Biochemist: The target is a putative Se/S carrier protein-like domain-containing protein from Oscillospiraceae, possibly just one domain of it.

Target sequence: MNFEYCLIVFNSTHAAMAAEKALKGSFEITIMPTLREISQSCGISVRFLPGDYDAVKAFLPGSPVPEGSYTIYGVARVDGKVVPQQLYPELA

Starting antibody Fv, numbered sequentially along each chain: VH: DVQLQQSGAELVRPGASVKLSCKASGYDVLDLILHWVKQTPVHGLEWIGAIHIGLGNTAYSQKFKGKATKTADKSSSTAYMELRSLTSEDSAVYYCTIPTRKRGIKQYWGQGTLVTVSS VL: DIVMTQSPKSMSMSVGERVTLSCKASENVDNLFSWYQQKPEQSPKLLIYGASNRYTGVPDRFTGSGSATDFTLTLSSVQAEDLADYYCGQLTVKLITFGAGTKLELK

Co-folded model of the target and the binder:
């Protein structure tokens, strides 16, 4: 599936701000509201380019972003429908 | 613009450790991820790992886990890499480099540090 | 891990000849692919980014092409100052991976 963008979703605002700080110098990122299709919370998410997925995933874990504090989605758009797919953690 | 200044050449004995430095200067360098690369005639350029200068987050190539340890001092904007248990296979030129896509495509390289491990 | 395979390992050329260097990636890297030049006693220098875009100051005799897994660097007419080692690299799928290099020598 070809993704338009990737989205990192966090379980706290602190984790989101830490991730933004870790990534902003080297990656093209955007802060945006978490998509309703993923959760009904008004959380903050980090959007990045799909081509950066492996680099972002490899560098994001650690201090100050705890392992298990985030989920990464690939997001596709088809005729106005937003279709998120969980990429990390990998589903069985 | 960013500039990377590496520490001078090292001549060391097998079994010892060496700590290399790379000082970053310029705009917003504390937001950048600095990468270390090894170069030998046999293997060419090999990626060792990376460190976020301001935050200290690290990633390592599987090959170099246990050999290399990266740290950074954010107050001086200096990244360090320590190589331990040196052997002749560690003799190489070591580069620091900062690739970035922020504000266009840019890539900065240090001048390289020669490490010679001699018995 | 992604393997970047460069060919040939070395090449001897005369000034003015056309040169084609190859790099193959073991996985699709889209266009997140670069070529580097390194002269003796110098750091690598970026030549081509995004598979086909010349970096600032790179002469137009250098042309990058290809996508996904197969990439080429073409020099339309080799000059004496082009004698160097050439490396390919990808920056995205497994952080950074380089090829082993191609040495370009003058005959």
């Amino acid at each position: 599936m070809n993704f338009e963008y990737c989205l990192i979703v966090f379980n706290s605002t602190h984790a989101a701000m830490a991730a933004e700080k870790a990534l902003k110098g080297s990656f093209e990122i955007t802060i945006m509201p978490t998509l309703r299709e993923i959760s009904q919370s008004c959380g903050i998410s980090v959007r990045f380019l799909p081509g950066d997925y492996d680099a972002v995933k490899a560098f994001l874990p650690g201090s100050p972003v705890p392992e298990g504090s985030y989920t990464i989605y690939g997001v596709a758009r088809v005729d106005g429908k937003v279709v998120p797919q969980q990429l990390y953690p990998e589903l069985a | 613009d960013v500039q990377l200044q590496q520490s001078g050449a090292e001549l060391v004995r097998p079994g010892a450790s060496v700590k290399l430095s790379c000082k970053a200067s310029g705009y917003d360098v504390l937001d950048l991820i600095l990468h270390w690369v090894k170069q030998t005639p046999v293997h060419g350029l090999e990626w060792i790992g990376a460190i976020h200068i301001g935050l200290g987050n690290t990633a390592y190539s599987q090959k170099f886990k246990g050999k290399a340890t990266k740290t950074a001092d954010k107050s001086s904007s200096t990244a360090y890499m320590e190589l331990r248990s040196l052997t002749s296979e560690d003799s190489a030129v070591y580069y620091c480099t900062i690739p970035t896509r922020k504000r266009g495509i840019k890539q900065y390289w240090g001048q390289g540090t020669l490490v010679t491990v001699s018995s | 891990d992604i393997v970047m395979t460069q060919s040939p390992k070395s090449m001897s050329m005369s000034v003015g000849e056309r040169v084609t260097l190859s790099c193959k990636a073991s996985e699709n890297v889209d266009n997140l692919f670069s070529w580097y030049q390194q002269k003796p006693e110098q750091s690598p220098k970026l030549l081509i980014y995004g598979a086909s875009n010349r970096y600032t100051g790179v002469p137009d005799r250098f042309t990058g092409s290809g996508s996904a897994t197969d990439f080429t660097l073409t020099l339309s007419s080799v000059q004496a100052e082009d004698l160097a080692d050439y490396y390919c690299g990808q920056l995205t799928v497994k952080l950074i991976t380089f090829g082993a290099g191609t040495k370009l020598e003058l005959k």

Structural biologist: Every structure, and every gain, loss or tie in binding, is computed rather than measured.

Biochemist: The first step is heavy H52Y, in CDR-H2, where the histidine rests against target A22. Assume it is introduced. Is binding predicted to drop?

Structural biologist: Yes, it is predicted to drop. The variant has no reliable placement on the target, so its contacts are unknown. The longer tyrosine may fit poorly beside that helix. We keep the starting design.

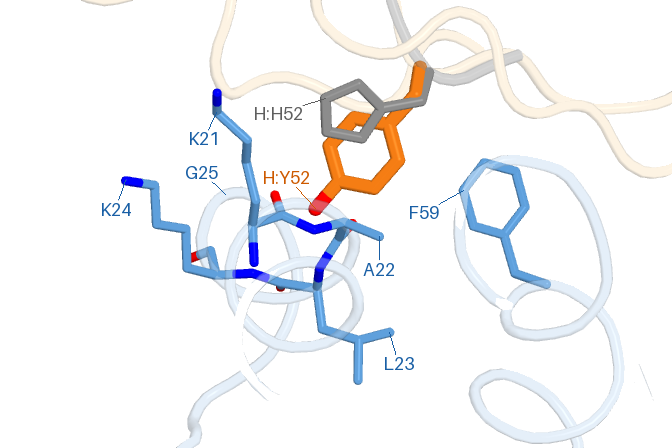
Heavy H52Y overlaid on the earlier pose near target A22 and F59, with the old side chain gray, the new one orange and target residues blue. Dashes in these pictures mark polar contacts in a single prediction; the discussion ignores those that don't recur across predictions.

Biochemist: Next is light V93P, in CDR-L3, where the valine only grazes target D54. Does it reduce predicted binding?

Structural biologist: Yes, it reduces it, and again no dependable pose emerges. Proline restricts the backbone, which might disturb the loop in this setting, but the contacts offer no explanation. Valine stays.

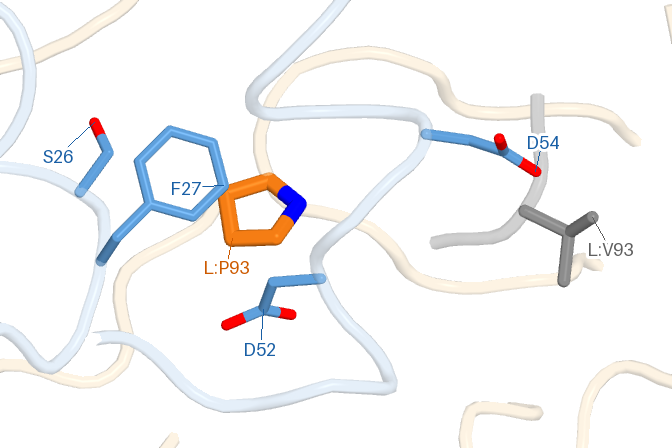
Light V93P overlaid on the earlier pose near target S26, F27, D52 and D54.

Biochemist: Heavy N57, in CDR-H2, brushes target F59, P61, S63 and P64. Is N57F likely to harm binding?

Structural biologist: No, it is predicted to be highly beneficial. The phenylalanine packs against target F59, S63 and P64, and this largely nonpolar patch probably suits an aromatic ring better than a small amide.

The pose also shifts. Heavy D31 now meets target K24, while heavy R101 gains a hydrogen bond to the target G51 backbone and contact with A55. Heavy I33 loses its hydrogen bond and packing with target S26, and heavy H52 eases off target A22. The gain may therefore reflect the whole rearrangement. This becomes the best design so far.

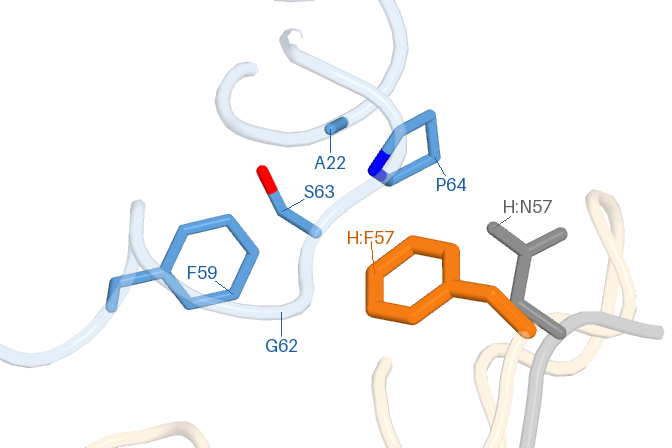
Heavy N57F near target A22, F59, S63 and P64, with the old binder overlaid on the new pose.

Biochemist: In that pose, light L32 in CDR-L1 lies against target D54 and A55, and light T92 in CDR-L3 skims target A58. Does light L32F with light T92S enhance predicted binding?

Structural biologist: No, it reduces it sharply. Light F32 still meets the same two residues, but light S92 makes no lasting contact and light D30 loses its packing on target D54. The larger ring might displace its neighbor, though either substitution could be responsible. Neither is kept.

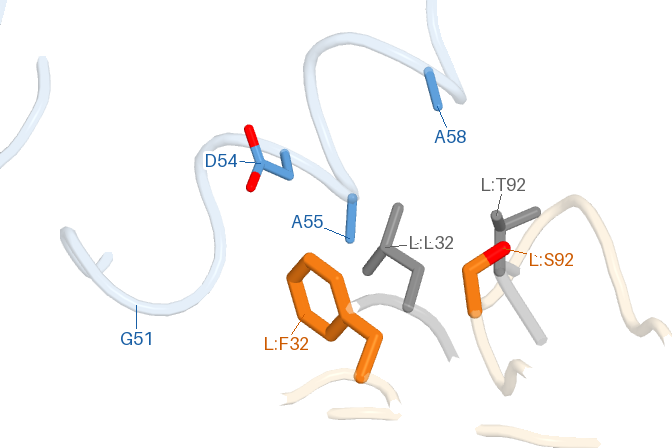
Light L32F and light T92S near target G51, D54, A55 and A58.

Biochemist: Heavy L32, in CDR-H1, covers target G25, and light L32 is back against target D54 and A55. How does heavy L32I with light L32V compare with the best design so far?

Structural biologist: It probably underperforms by a wide margin, with no trustworthy pose. Both replacements stay hydrophobic but branch closer to the backbone, so shape may matter here. We cannot separate their effects, and both leucines remain.

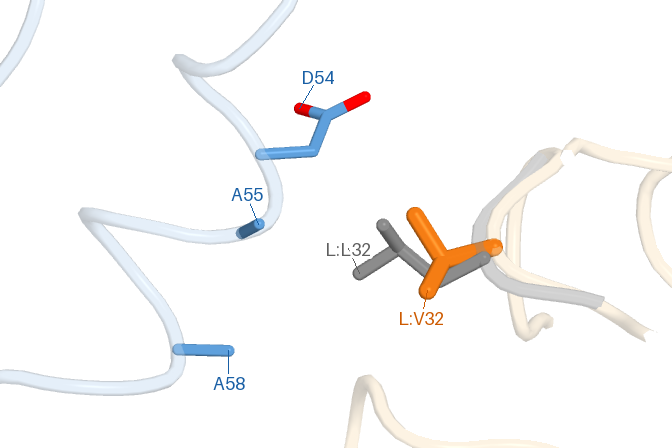
Light L32V overlaid on the earlier pose near target D54, A55 and A58.

Biochemist: Heavy R103, in CDR-H3, hydrogen-bonds through its backbone to target E28. Light V93 now sits against target S26, F27 and F59. Assume heavy R103G and light V93P are introduced together. Is binding predicted to drop?

Structural biologist: No, it is predicted to rise. Glycine keeps the backbone bond, which needs no arginine side chain, and proline touches the same three residues as valine. Those unchanged contacts don't explain the gain. Proline is unfavorable in the starting design, but the position now faces two aromatic rings, which may suit it better. Still, neither substitution can take the credit alone. Both join heavy N57F in the best design so far.

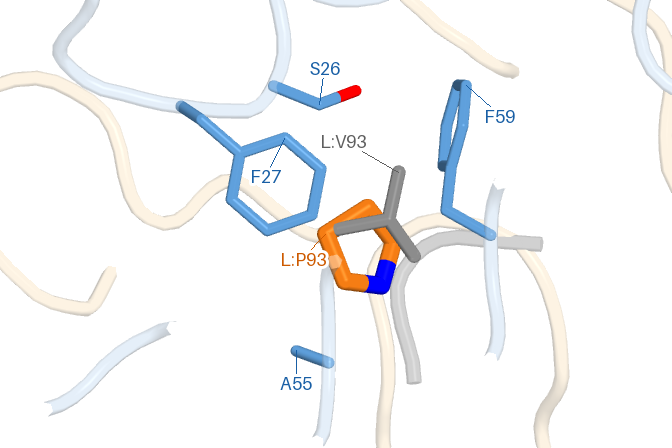
Light V93P near target S26, F27, A55 and F59.

Biochemist: Heavy R101, in CDR-H3, forms a salt bridge with target D52, hydrogen-bonds to the backbones of target G51 and S26, and packs against target F27, D52 and A55. Does R101H reduce predicted binding?

Structural biologist: Yes, greatly, and the variant cannot be placed with confidence. Histidine is shorter and mostly uncharged at neutral pH, so it probably cannot reproduce arginine's reach and charge pairing. Arginine stays.

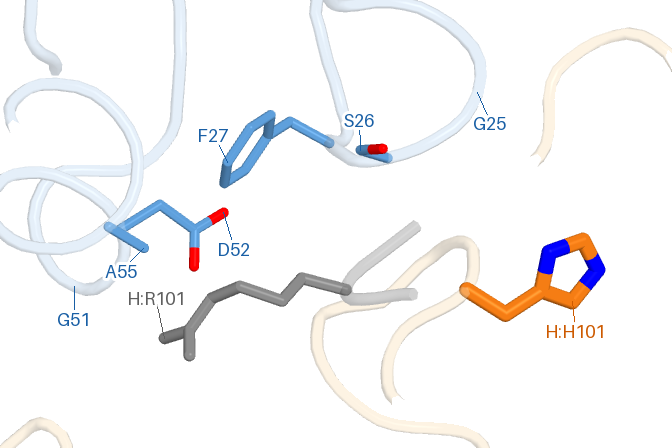
Heavy R101H overlaid on the earlier pose near target S26, F27, G51, D52 and A55.

Biochemist: Heavy I33, in CDR-H1, leans on target F59. Is I33T likely to be harmful to binding?

Structural biologist: Yes, likely very harmful. Threonine only grazes target S26 and F59, and heavy F57 loses the contact it has with target A22 in the best design so far. A smaller, more polar side chain probably covers target F59 poorly and loosens the neighboring packing. We keep isoleucine.

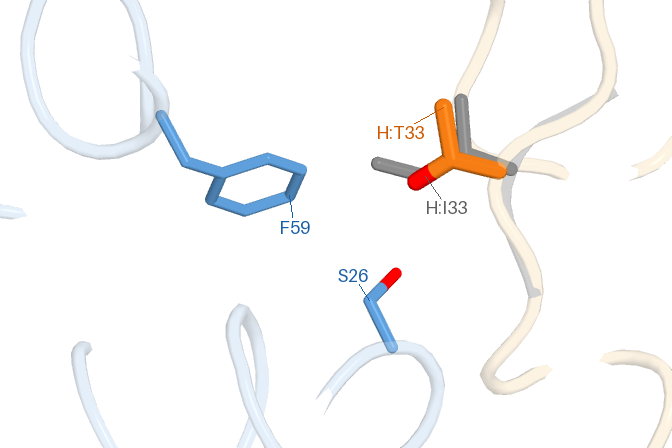
Heavy I33T near target S26 and F59.

Biochemist: Heavy F57 itself contacts target A22, F59, S63 and P64. Does the F57V variant enhance predicted binding?

Structural biologist: No, it reduces it markedly and leaves no reliable pose. Valine is nonpolar too, so hydrophobicity alone seems insufficient. Spanning that patch probably takes the length and broad face of the ring, which we retain.

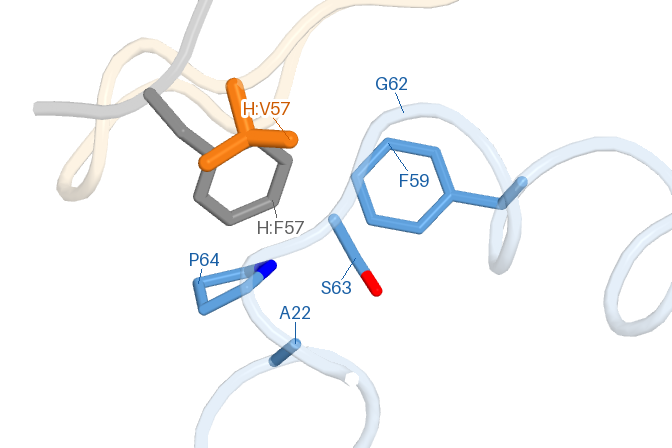
Heavy F57V near target A22, F59, S63 and P64.

Biochemist: Return to heavy R101, with its salt bridge to target D52 and its surrounding hydrogen bonds and packing. How does R101S compare with the best design so far?

Structural biologist: It probably falls far short. Serine keeps the backbone pairing with target S26 and makes hydrogen bonds of its own to that backbone and to D52. But the salt bridge, the bond to target G51 and the packing all disappear. A short neutral group apparently cannot replace a long charged one, so it is not kept.

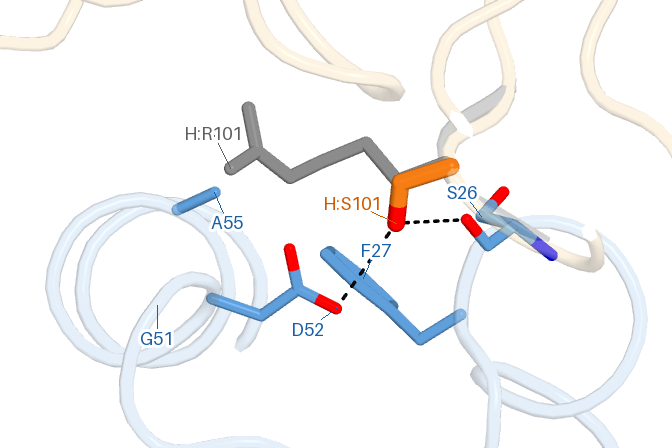
Heavy R101S near target S26, F27, G51, D52 and A55.

Biochemist: Heavy D31, in CDR-H1, rests against target K24, and light L32 against target D54 and A55. Assume heavy D31R and light L32I are introduced. Is binding predicted to drop?

Structural biologist: Yes, it is predicted to drop steeply, with no credible pose. Arginine would put a positive charge beside the target's lysine, and isoleucine changes the shape at light 32. Either could hurt, and neither carries forward.

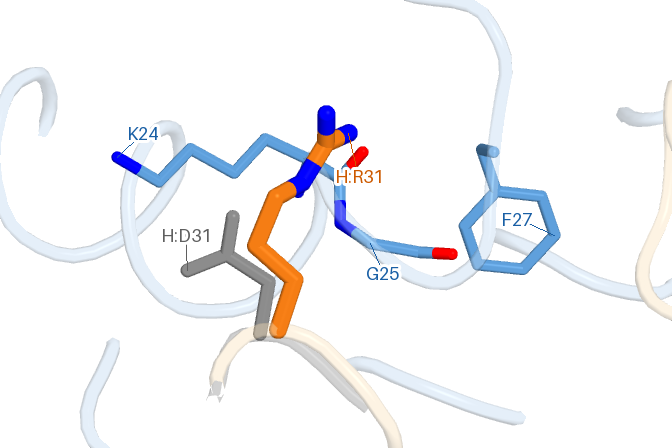
Heavy D31R overlaid on the earlier pose near target K24, G25 and F27.

Biochemist: The next step pairs heavy F57P with light L32V, replacing the ring on the target's A22, F59, S63 and P64 patch and the leucine on D54 and A55. Does that reduce predicted binding?

Structural biologist: Yes, by a lot. Neither new residue keeps a steady hold on the target, the pose shifts, and heavy K102 loses its packing on target E28. Shrinking two contact residues at once plausibly undermines the fit, though their shares are unknown. Both substitutions are dropped.

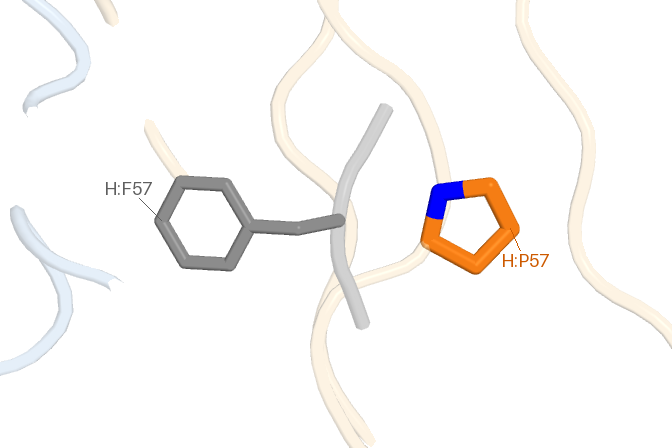
Heavy F57P with the old binder overlaid on the new pose and no target residue near enough to draw.

Biochemist: Heavy T100, in CDR-H3, hydrogen-bonds to the backbone of target G25. Is T100N likely to harm binding?

Structural biologist: Yes, the predicted harm is large. Asparagine loses the bond and merely brushes target G25, S26 and F27. Heavy K102 also comes off target G25, light P93 comes off target F59, and light K94 loses its hydrogen bond to the F59 backbone. The amide extends farther than threonine's hydroxyl, so the geometry is probably unsuitable despite its polarity. Threonine stays.

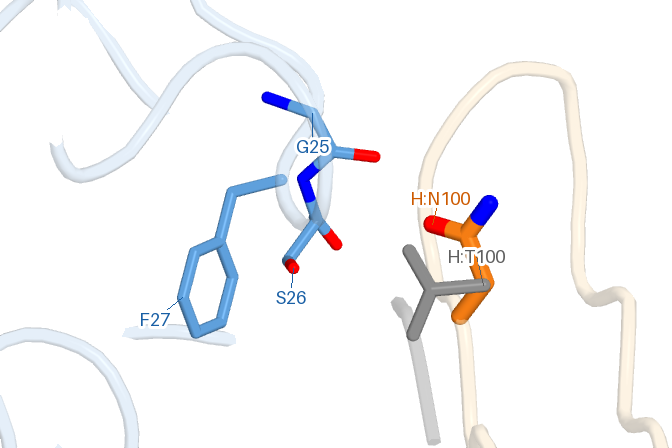
Heavy T100N near target G25, S26 and F27.

Biochemist: Heavy H52 now only skims target K21 and A22, and light N31, in CDR-L1, skims target D54. Does heavy H52W with light N31R enhance predicted binding?

Structural biologist: No, it reduces it substantially. Tryptophan reaches target F59 and P64, but heavy F57 loses target A22 and F59, and heavy L55 loses A22. Arginine finds no lasting partner. The indole may compete with heavy F57 for one patch, although this pair doesn't isolate it. We keep neither.

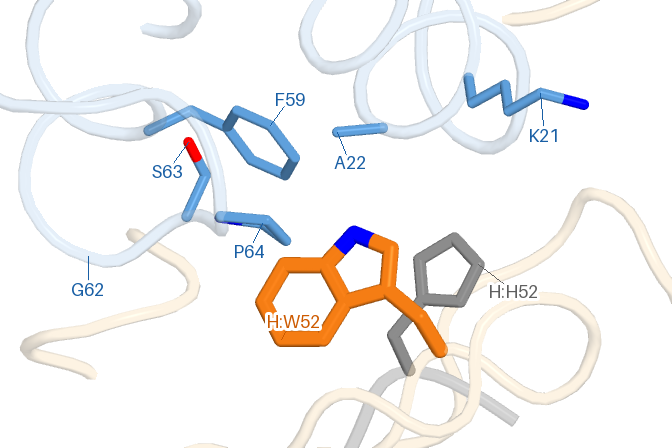
Heavy H52W near target K21, A22, F59 and P64.

Biochemist: Now take heavy H52Q with heavy R101N, changing that light touch on target K21 and A22 and the network around target D52. How does this compare with the best design so far?

Structural biologist: It probably does far worse. Glutamine still only skims the same residues. Asparagine keeps the backbone pairing with target S26 and contact with F27, and hydrogen-bonds to D52, but cannot form a salt bridge. Heavy L55 and F57 lose the same contacts as in the previous step. Losing arginine could suffice, given the single substitutions there, but glutamine may contribute. Neither is retained.

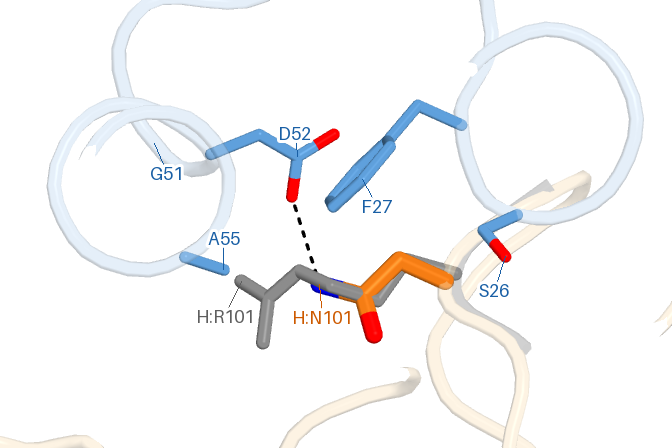
Heavy R101N near target S26, F27, G51, D52 and A55.

Biochemist: Consider heavy F57G with light L32Y, again replacing the ring beside target F59 and P64 and the leucine on target D54 and A55. Assume both are introduced. Is binding predicted to drop?

Structural biologist: Yes, it is predicted to drop heavily. Glycine just grazes target F59 and G62, while tyrosine hydrogen-bonds to the target G51 backbone. The pose shifts, separating heavy R101 from target A55, heavy K102 from target E28, and light P93 from target F59. One new hydrogen bond apparently cannot offset the lost packing, though the blame cannot be divided. Both are set aside.

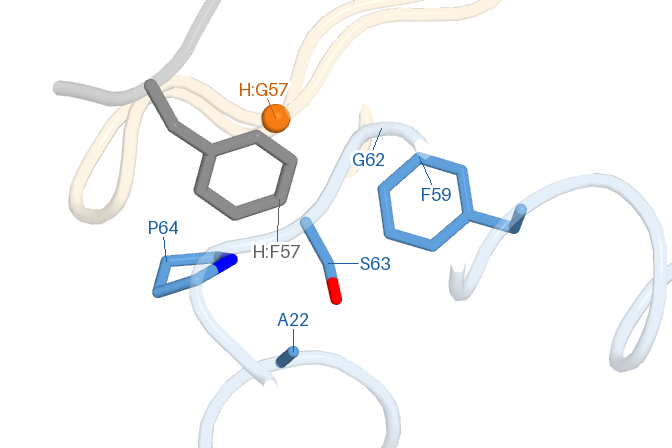
Heavy F57G near target A22, F59, G62 and P64.

Biochemist: Which design comes out best overall?

Structural biologist: The one carrying heavy N57F, heavy R103G and light V93P. It has a confidently modelled interface and is predicted to bind far better than the start.

Its sequence is: VH: DVQLQQSGAELVRPGASVKLSCKASGYDVLDLILHWVKQTPVHGLEWIGAIHIGLGFTAYSQKFKGKATKTADKSSSTAYMELRSLTSEDSAVYYCTIPTRKGGIKQYWGQGTLVTVSS VL: DIVMTQSPKSMSMSVGERVTLSCKASENVDNLFSWYQQKPEQSPKLLIYGASNRYTGVPDRFTGSGSATDFTLTLSSVQAEDLADYYCGQLTPKLITFGAGTKLELK

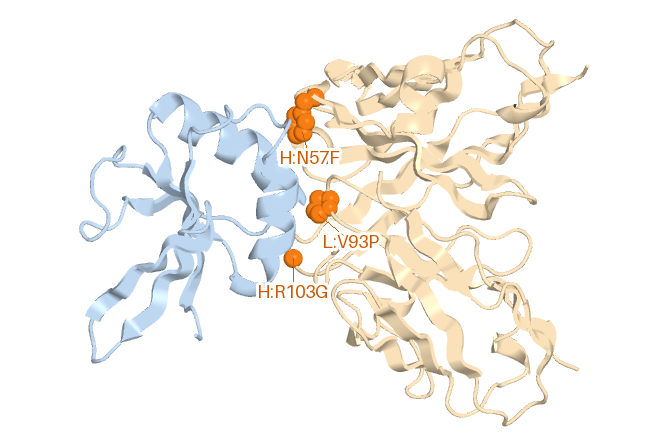
The final complex, with the target pale blue, the binder pale orange and the side chains that differ from the start shown as orange spheres.

Biochemist: What does this target want from a binder?

Structural biologist: The predictions favor nonpolar cover around target F59, with an aromatic ring at heavy 57 that also reaches target A22 and P64, isoleucine at heavy 33, and heavy L55 against target K21 and A22. Light P93 and K94 add packing and hydrogen bonds on target F59.

They also favor a precise polar grip from CDR-H3: threonine at heavy 100 for the target G25 backbone, a long, positive arginine at heavy 101 for target D52, and heavy K102 along target K24 to E28. Glycine at heavy 103 and proline at light 93 are favored as a pair, in the design that already has heavy F57.

The predictions argue against smaller residues at heavy 33, 57 or 101, asparagine at heavy 100, and bulkier rings at heavy 52. They also lean toward keeping heavy D31 and the leucine at position 32 of each chain, though those are only ever changed alongside another substitution.